User: The target is the PTS system cellobiose-specific IIA component from Bacillota.

Target sequence: MEGIELICFKMISHCGSAKSSFIESLEESRNGHFDKAQHLIRSGNDELTRGHKYHAELLTQEANNNLDAISLLLIHAEDQLMNTETVKIMAEEFLENYKMKSCSEVETV

Starting nanobody: QVQLVESGGGLVQAGGSLRLSCAASGSLSPSYIVGWYRQAPGKQRELVAAINDQGLTLYADSVKGRFTLSRDNAKNTVYLQMNSLKPEDTAVYYCNVDDIEDYWGQGTQVTVSS

In silico complex, binder last:
Amino acid sequence: MEGIELICFKMISHCGSAKSSFIESLEESRNGHFDKAQHLIRSGNDELTRGHKYHAELLTQEANNNLDAISLLLIHAEDQLMNTETVKIMAEEFLENYKMKSCSEVETV
Amino acid sequence: QVQLVESGGGLVQAGGSLRLSCAASGSLSPSYIVGWYRQAPGKQRELVAAINDQGLTLYADSVKGRFTLSRDNAKNTVYLQMNSLKPEDTAVYYCNVDDIEDYWGQGTQVTVSS
């Protein structure tokens, strides 16, 4: 079992990578590159799944009473996971919004 | 498929320096995490240092200030600079890549004589 600091490091790293992919998808969606945006969302989802794996390891450590005190590193790992979930939802909603906007413009012109 | 090649190990006197490298080849996501682990005879494998795709690093307390991990993404290569080496640093050093799946190198021996 890897130490708590390493688990948090991996959580933060994978969540950060997922968030970066979701944010990049927003740019691609805005520019009309919908296939690339969808690919970036899938890539971000894969990374977020890795973040959840390490979060489950962290929960196992708490259940085994291996978390003695709350640290800033632990709080940061948790906030990155939740923050990234929110960014995922926004990326998905904006992709659909830009698709609808692009389709409407073609139909009215 | 990913292949990892460690190099740079060897025999060095206490106080000396070595530079390990881990070159990755194959299909890796750009977000992979690289770790260096070591295992001395009769001991459990332990983390030495880790680095993510953004350059954030984590070091074991026993090596802080002596070891430096850096990453060349263009070459898919990670370097572990080991300074002020001690006999207790003697171990087989393994490169690990944390991607969708975990990949491990075959290991490189580092021996620090007193």
């Amino acid at each position: 079992m890897e130490g708590i600091e390493l688990i948090c490091f991996k959580m933060i790293s994978h969540c950060g990578s997922a968030k970066s992919s979701f944010i990049e998808s927003l740019e691609e969606s805005r520019n009309g590159h919908f296939d690339k945006a969808q690919h970036l969302i899938r890539s971000g989802n894969d990374e977020l799944t890795r973040g959840h794996k390490y979060h489950a390891e962290l929960l196992t450590q708490e259940a085994n009473n291996n978390l003695d005190a709350i640290s800033l590193l632990l709080i940061h790992a948790e906030d990155q996971l939740m923050n990234t979930e929110t960014v995922k939802i926004m990326a998905e909603e904006f992709l659909e919004n830009y698709k609808m906007k692009s389709c409407s413009e073609v139909e009215t012109v | 498929q990913v292949q990892l090649v460690e190099s740079g190990g060897g025999l060095v006197q206490a106080g000396g320096s070595l530079r390990l490298s881990c070159a990755a080849s194959g299909s890796l996501s750009p977000s992979y995490i690289v770790g260096w682990y070591r295992q001395a005879p009769g001991k459990q494998r332990e983390l030495v240092a880790a680095i993510n795709d953004q350059g954030l690093t984590l070091y074991a307390d026993s090596v802080k200030g002596r070891f430096t991990l850096s990453r060349d993404n263009a070459k898919n290569t990670v370097y572990l600079q080991m300074n002020s080496l001690k006999p207790e640093d003697t171990a087989v050093y393994y490169c690990n890549v944390d991607d969708i799946e975990d990949y491990w190198g075959q290991g490189t021996q580092v021996t620090v004589s007193s």

Expert: Every structure and binding outcome here is a computed prediction, not a measurement.

User: Binder Ile33, in CDR1, rests against target Lys10, Ser13 and His14. Does I33W undermine what the starting design does well?

Expert: Yes, it undermines predicted binding. Tryptophan meets target Leu6, Phe9 and Lys10 and hydrogen-bonds to His14, but the pose shifts and binder Ala50 and Asn52 lose their packing. The ring is probably too bulky.

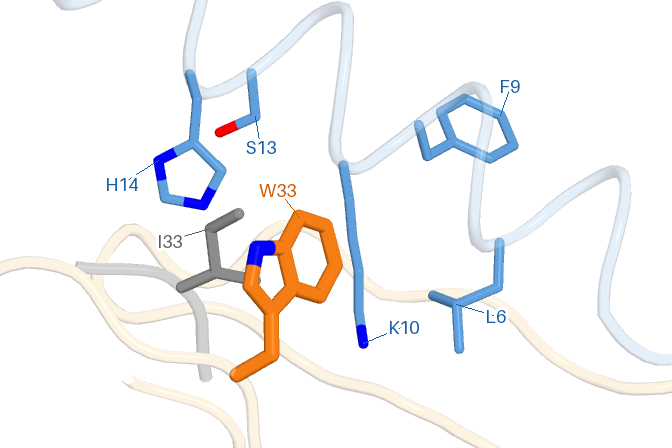
I33W, with the old side chain gray, the new one orange, and target Leu6, Phe9, Lys10, Ser13 and His14 blue. Throughout, dashed lines are the polar contacts of just the one model drawn; the text counts only contacts that most of the models share.

User: In CDR2, Leu56 lies against target Phe9. Does L56F give better predicted affinity?

Expert: No, about equal. The new ring only grazes Phe9, suggesting that this contact matters little.

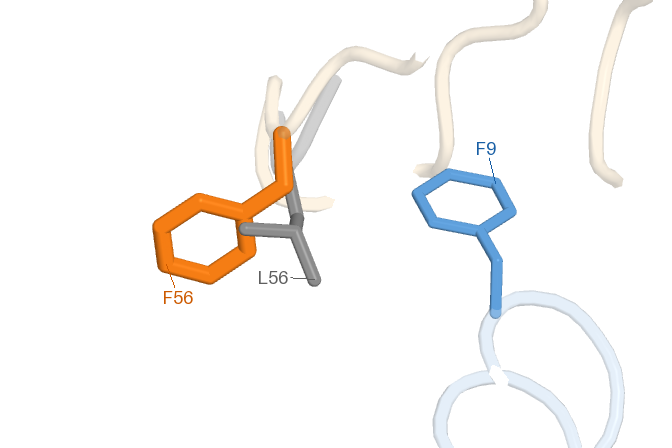
L56F beside target Phe9.

User: CDR3's Glu101 has no lasting target contact. Give me a call on E101W: keep, cut, or indifferent?

Expert: Indifferent; predicted binding is flat. Tryptophan finds no steady partner either.

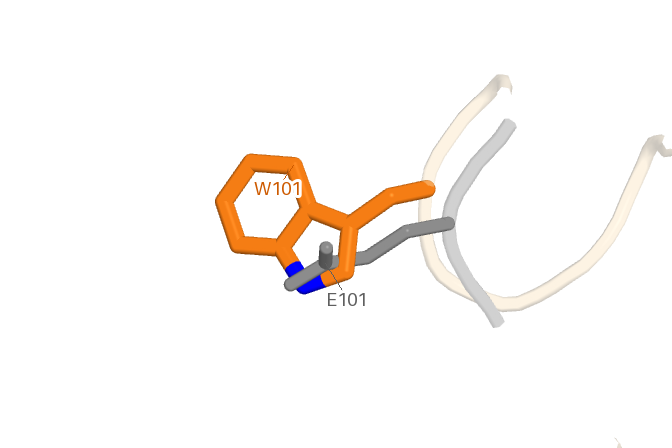
E101W, with no target residue close enough to draw.

User: Binder Ser31 hydrogen-bonds to target Glu47, and Leu56 touches target Phe9. Binder Asp98 salt-bridges target Lys10 and Arg50 and hydrogen-bonds to Tyr54. Does S31N/L56M/D98A improve or spoil modelled binding?

Expert: It seems to do neither. Asparagine keeps the Glu47 bond and adds target Ser17, while methionine spans target Phe9 and Ile12. Alanine gives up aspartate's polar links, so gains and losses may cancel.

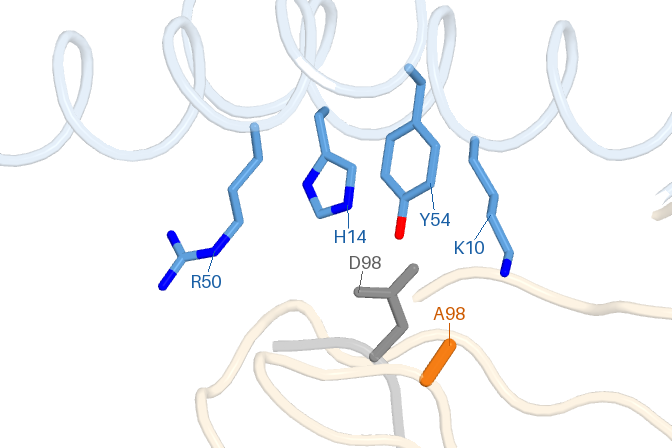
D98A among target Lys10, His14, Arg50 and Tyr54.

User: Does D98E, lengthening that same aspartate, weaken predicted binding?

Expert: No, it strengthens it, making this the current lead. Glutamate keeps the links to target Arg50 and Tyr54, leans on the Tyr54 ring, and trades Lys10 for a hydrogen bond to His14. Its extra carbon may place the carboxylate more comfortably.

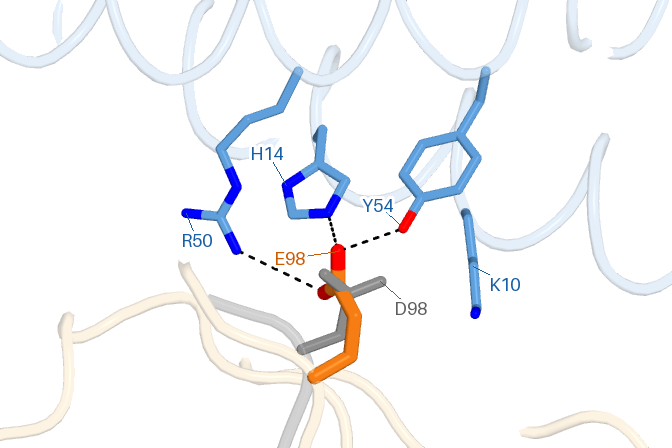
D98E among target Lys10, His14, Arg50 and Tyr54.

User: S31R replaces the serine bonded to target Glu47. Good or bad for predicted binding?

Expert: Neither. Arginine lies along target Ser17, hydrogen-bonds to Ser21 and pairs with Glu24. Losing the Glu47 bond and binder Asp99's salt bridge to target Arg50 may offset that.

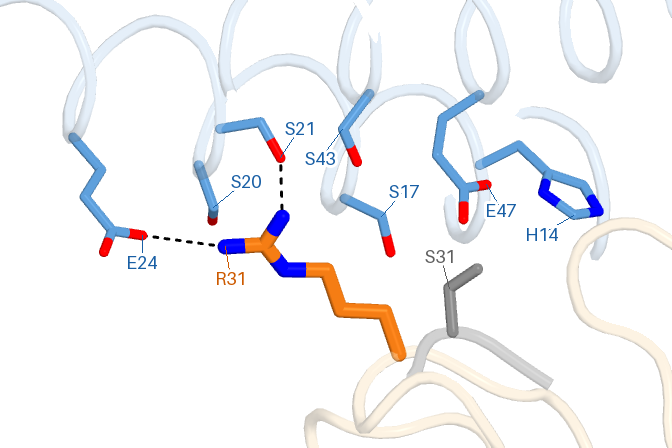
S31R near target Ser17, Ser21, Glu24 and Glu47.

User: Binder Ile33 touches target Lys10, Ser13 and His14. Binder Asn52 hydrogen-bonds to Ser13 and, like Leu56, meets target Phe9. Does I33Y/N52V/L56M undermine the current lead?

Expert: Yes, predicted binding suffers. Tyrosine sits against target Leu6 and Lys10 in a shifted pose. Valine and methionine retain Phe9, but valine cannot replace asparagine's hydrogen bond. The shift echoes I33W, though this step isolates no culprit.

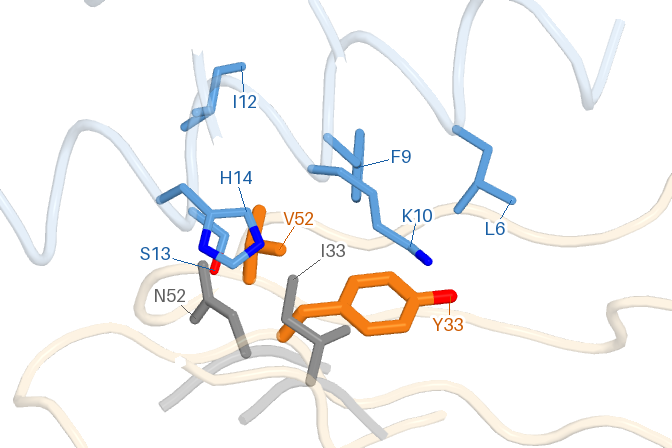
I33Y/N52V near target Leu6, Phe9, Lys10 and Ser13.

User: CDR2's Leu58 nestles against target Glu5, Leu6 and Phe9. Does L58Y give better predicted affinity?

Expert: No, poorer. Tyrosine touches the same residues, while packing and salt bridges rearrange elsewhere. Leucine may fit better, but the contacts do not clearly explain the loss.

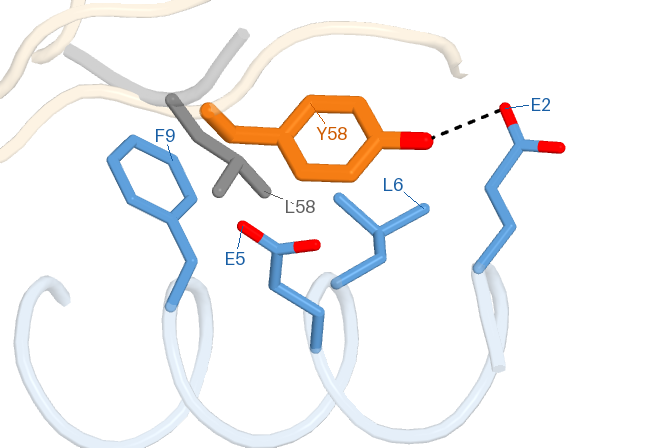
L58Y beside target Glu2, Glu5, Leu6 and Phe9.

User: Asp53, also in CDR2, just brushes target Ser17. Keep, cut, or indifferent on D53E?

Expert: Indifferent; computed binding is flat. Glutamate reaches far enough to hydrogen-bond to Ser17, perhaps merely replacing a bond to water.

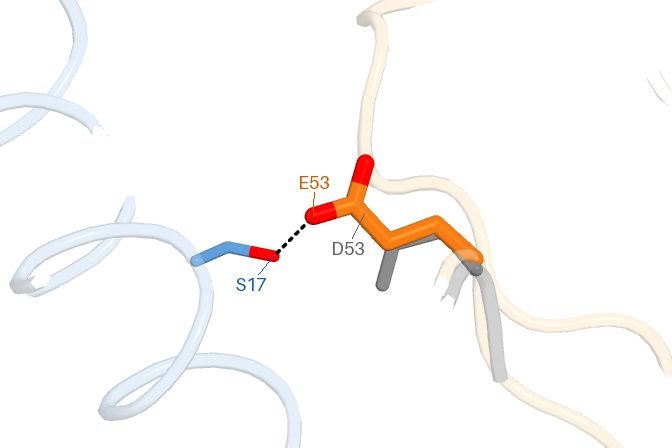
D53E beside target Ser17.

User: Does L56I, at the leucine against target Phe9, tend to improve or spoil predicted binding?

Expert: Apparently neither. Isoleucine supplies similar hydrophobic contact with Phe9.

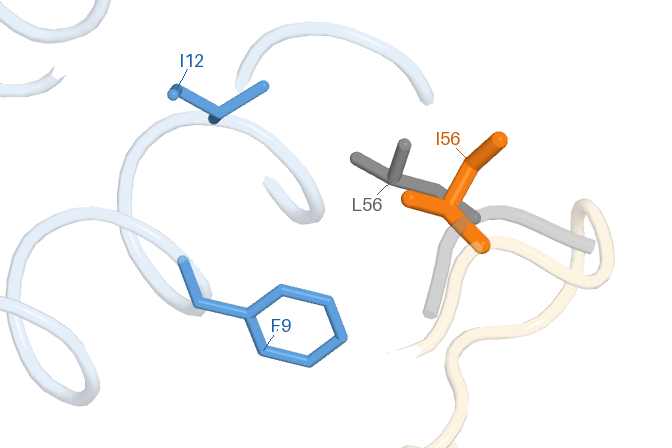
L56I beside target Phe9 and Ile12.

User: Binder Ser29 skims target Glu47 and Arg50, Ile33 covers target Lys10, Ser13 and His14, and Thr57 grazes target Phe9. Does S29G/I33N/T57M weaken predicted binding?

Expert: Yes, greatly. Glycine makes no steady contact, and methionine still only grazes. Asparagine touches Phe9 and hydrogen-bonds to Ser13 but abandons Lys10 and His14. Losing isoleucine's nonpolar surface is a plausible cause, though the other substitutions may contribute.

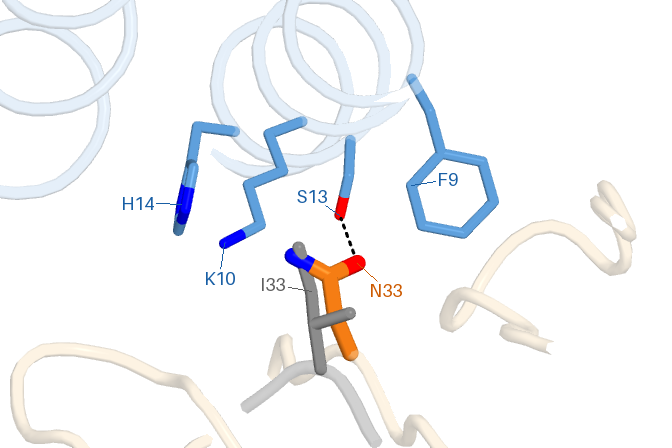
I33N among target Phe9, Lys10, Ser13 and His14.

User: CDR3's Ile100 scarcely reaches target Arg50. Good or bad for predicted binding: I100Y?

Expert: Good, and it joins D98E in the current lead. Tyrosine lies against target Asp46 and Arg50 and hydrogen-bonds to Asp46. A broad ring tipped with a hydroxyl likely suits this charged patch.

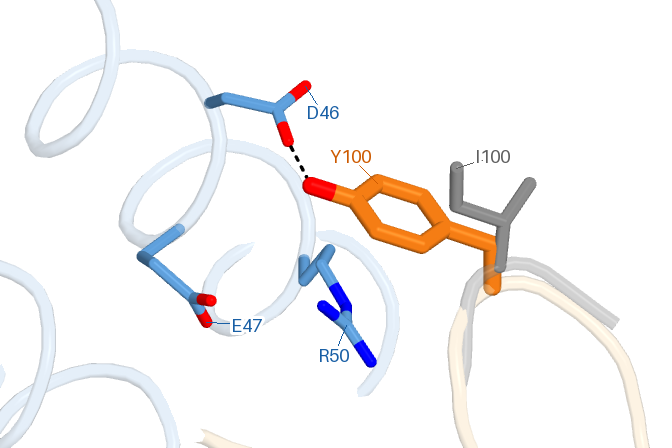
I100Y beside target Asp46, Glu47 and Arg50.

User: Binder Leu56 still contacts target Phe9. Does L56I undermine this new lead?

Expert: No, it keeps pace in the prediction. Isoleucine now hardly meets Phe9, again suggesting a tolerant position.

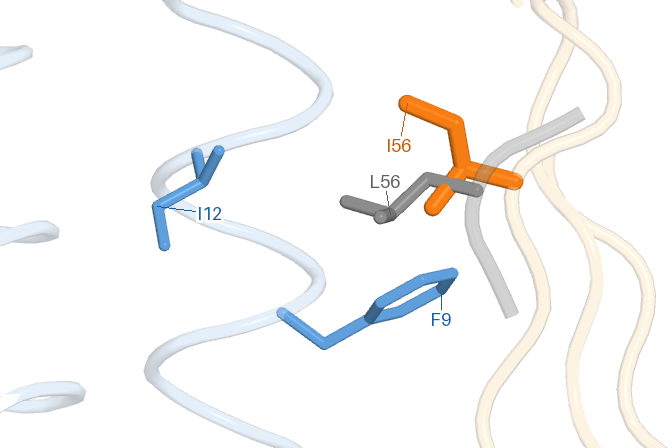
L56I near target Phe9 and Ile12.

User: Binder Val34 has no steady contact, Leu58 covers target Glu5, Leu6 and Phe9, and binder Asp99 pairs with target Arg50. Does V34I/L58I/D99Y give better predicted affinity?

Expert: No, far poorer. Neither Ile34 nor Tyr99 holds a target contact, so the salt bridge disappears. Ile58 loses Glu5, and binder Asp61 brings a like charge near that glutamate. These electrostatic changes could both hurt, but their shares are unresolved.

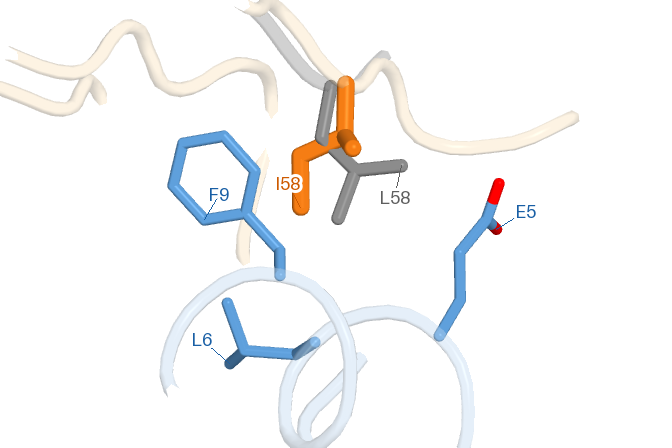
L58I beside target Glu5, Leu6 and Phe9.

User: Binder Asn52 and Tyr100 hydrogen-bond to target Ser13 and Asp46 respectively, and Leu58 covers the patch around target Leu6. Your call on N52V/L58M/Y100K?

Expert: Cut; predicted binding worsens sharply. No reliable pose emerges, so new contacts cannot be read. Disturbing three contact points together may be too much.

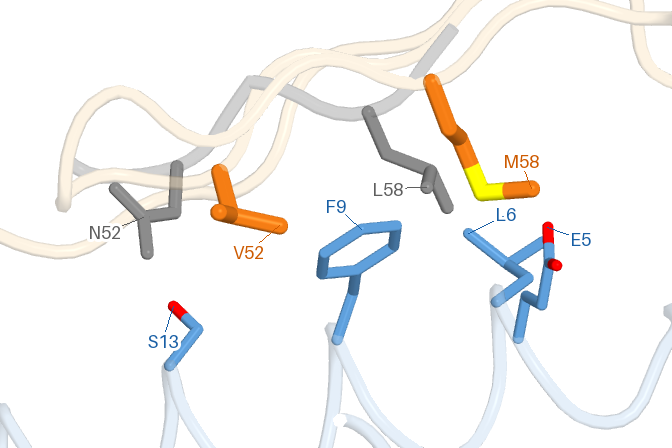
N52V/L58M with target Glu5, Leu6, Phe9 and Ser13.

User: CDR1's Pro30 has no stable target partner. Does P30A improve or spoil modelled binding?

Expert: It seems to do neither. Alanine also lacks a partner, and the loop apparently manages without proline's rigidity.

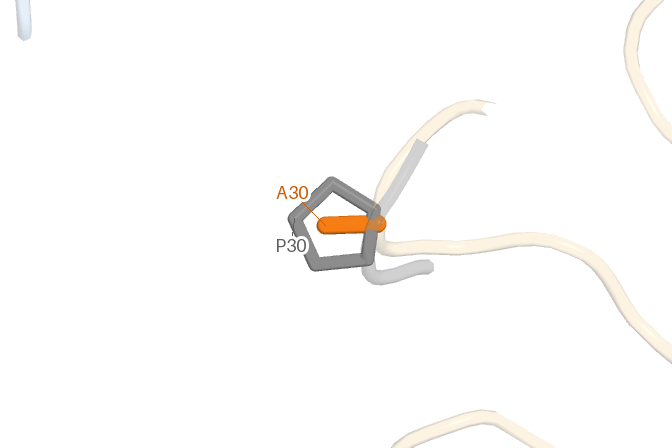
P30A, with no target residue near enough to show.

User: Binder Asp53 still only brushes target Ser17. Does D53E weaken the current lead's predicted binding?

Expert: No, it looks unaffected. The Ser17 hydrogen bond forms again and seems to add little.

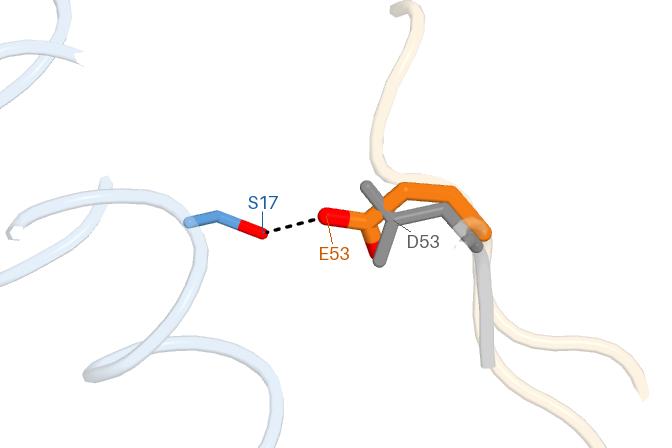
D53E next to target Ser17.

User: Binder Val34 lacks steady contact, Leu56 meets target Phe9, and Glu98 engages target His14, Arg50 and Tyr54. Good or bad for predicted binding: V34I/L56S/E98S?

Expert: Good, and all three are kept. Ile34 stays off the target, Ser56 skims Phe9, and Ser98 hydrogen-bonds to target Lys10. Binder Asp53, Gln54 and the Asp99 backbone gain hydrogen bonds to target Ser17, the Ser13 backbone and Arg50 respectively, although some packing on His14 and Phe9 goes. Smaller side chains may let the loops settle differently, but no single substitution can take the credit.

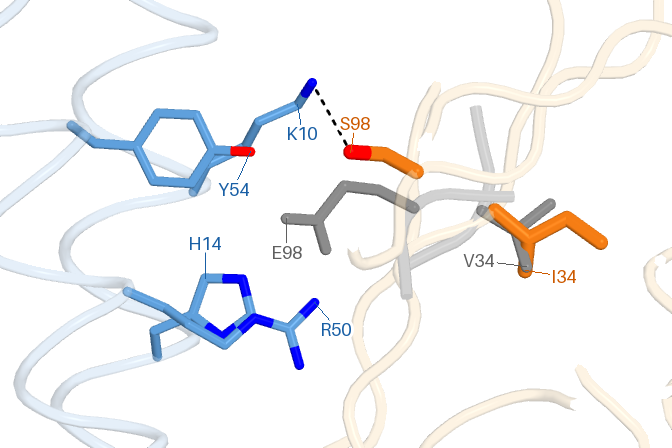
V34I/E98S with target Lys10, His14, Arg50 and Tyr54.

User: Which design comes out best overall?

Expert: The one carrying V34I/L56S/D98S/I100Y, which has a confidently modelled interface and is predicted to bind far better than the start.

Final sequence: QVQLVESGGGLVQAGGSLRLSCAASGSLSPSYIIGWYRQAPGKQRELVAAINDQGSTLYADSVKGRFTLSRDNAKNTVYLQMNSLKPEDTAVYYCNVSDYEDYWGQGTQVTVSS

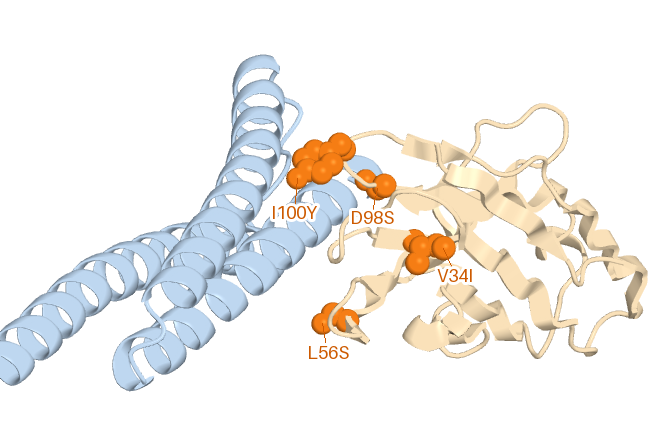
The final complex, with the target pale blue, the binder pale orange and side chains changed from the start as orange spheres.

User: What does this target want from a binder?

Expert: The predictions favor moderately sized aliphatic side chains against the target helix spanning Glu5 to His14. Binder Ile33 covers target Lys10 and Ser13, and binder Leu58 covers target Glu5, Leu6 and Phe9. Binder Asn52 adds a hydrogen bond to Ser13, though it is never changed alone.

At the target's Asp46, Glu47 and Arg50, they favor polar partners: binder Ser31, an acidic Asp99 and especially Tyr100, which helps on its own. At binder position 98, glutamate beats aspartate, yet serine works in combination, so a charge there appears optional.

Binder position 56 is tolerant, and the single substitutions at 30, 31, 53 and 101 change little. The predictions argue against large rings at 33 or 58 and, less certainly, against a small polar residue at 33 or losing the polar links at 52, 99 and 100.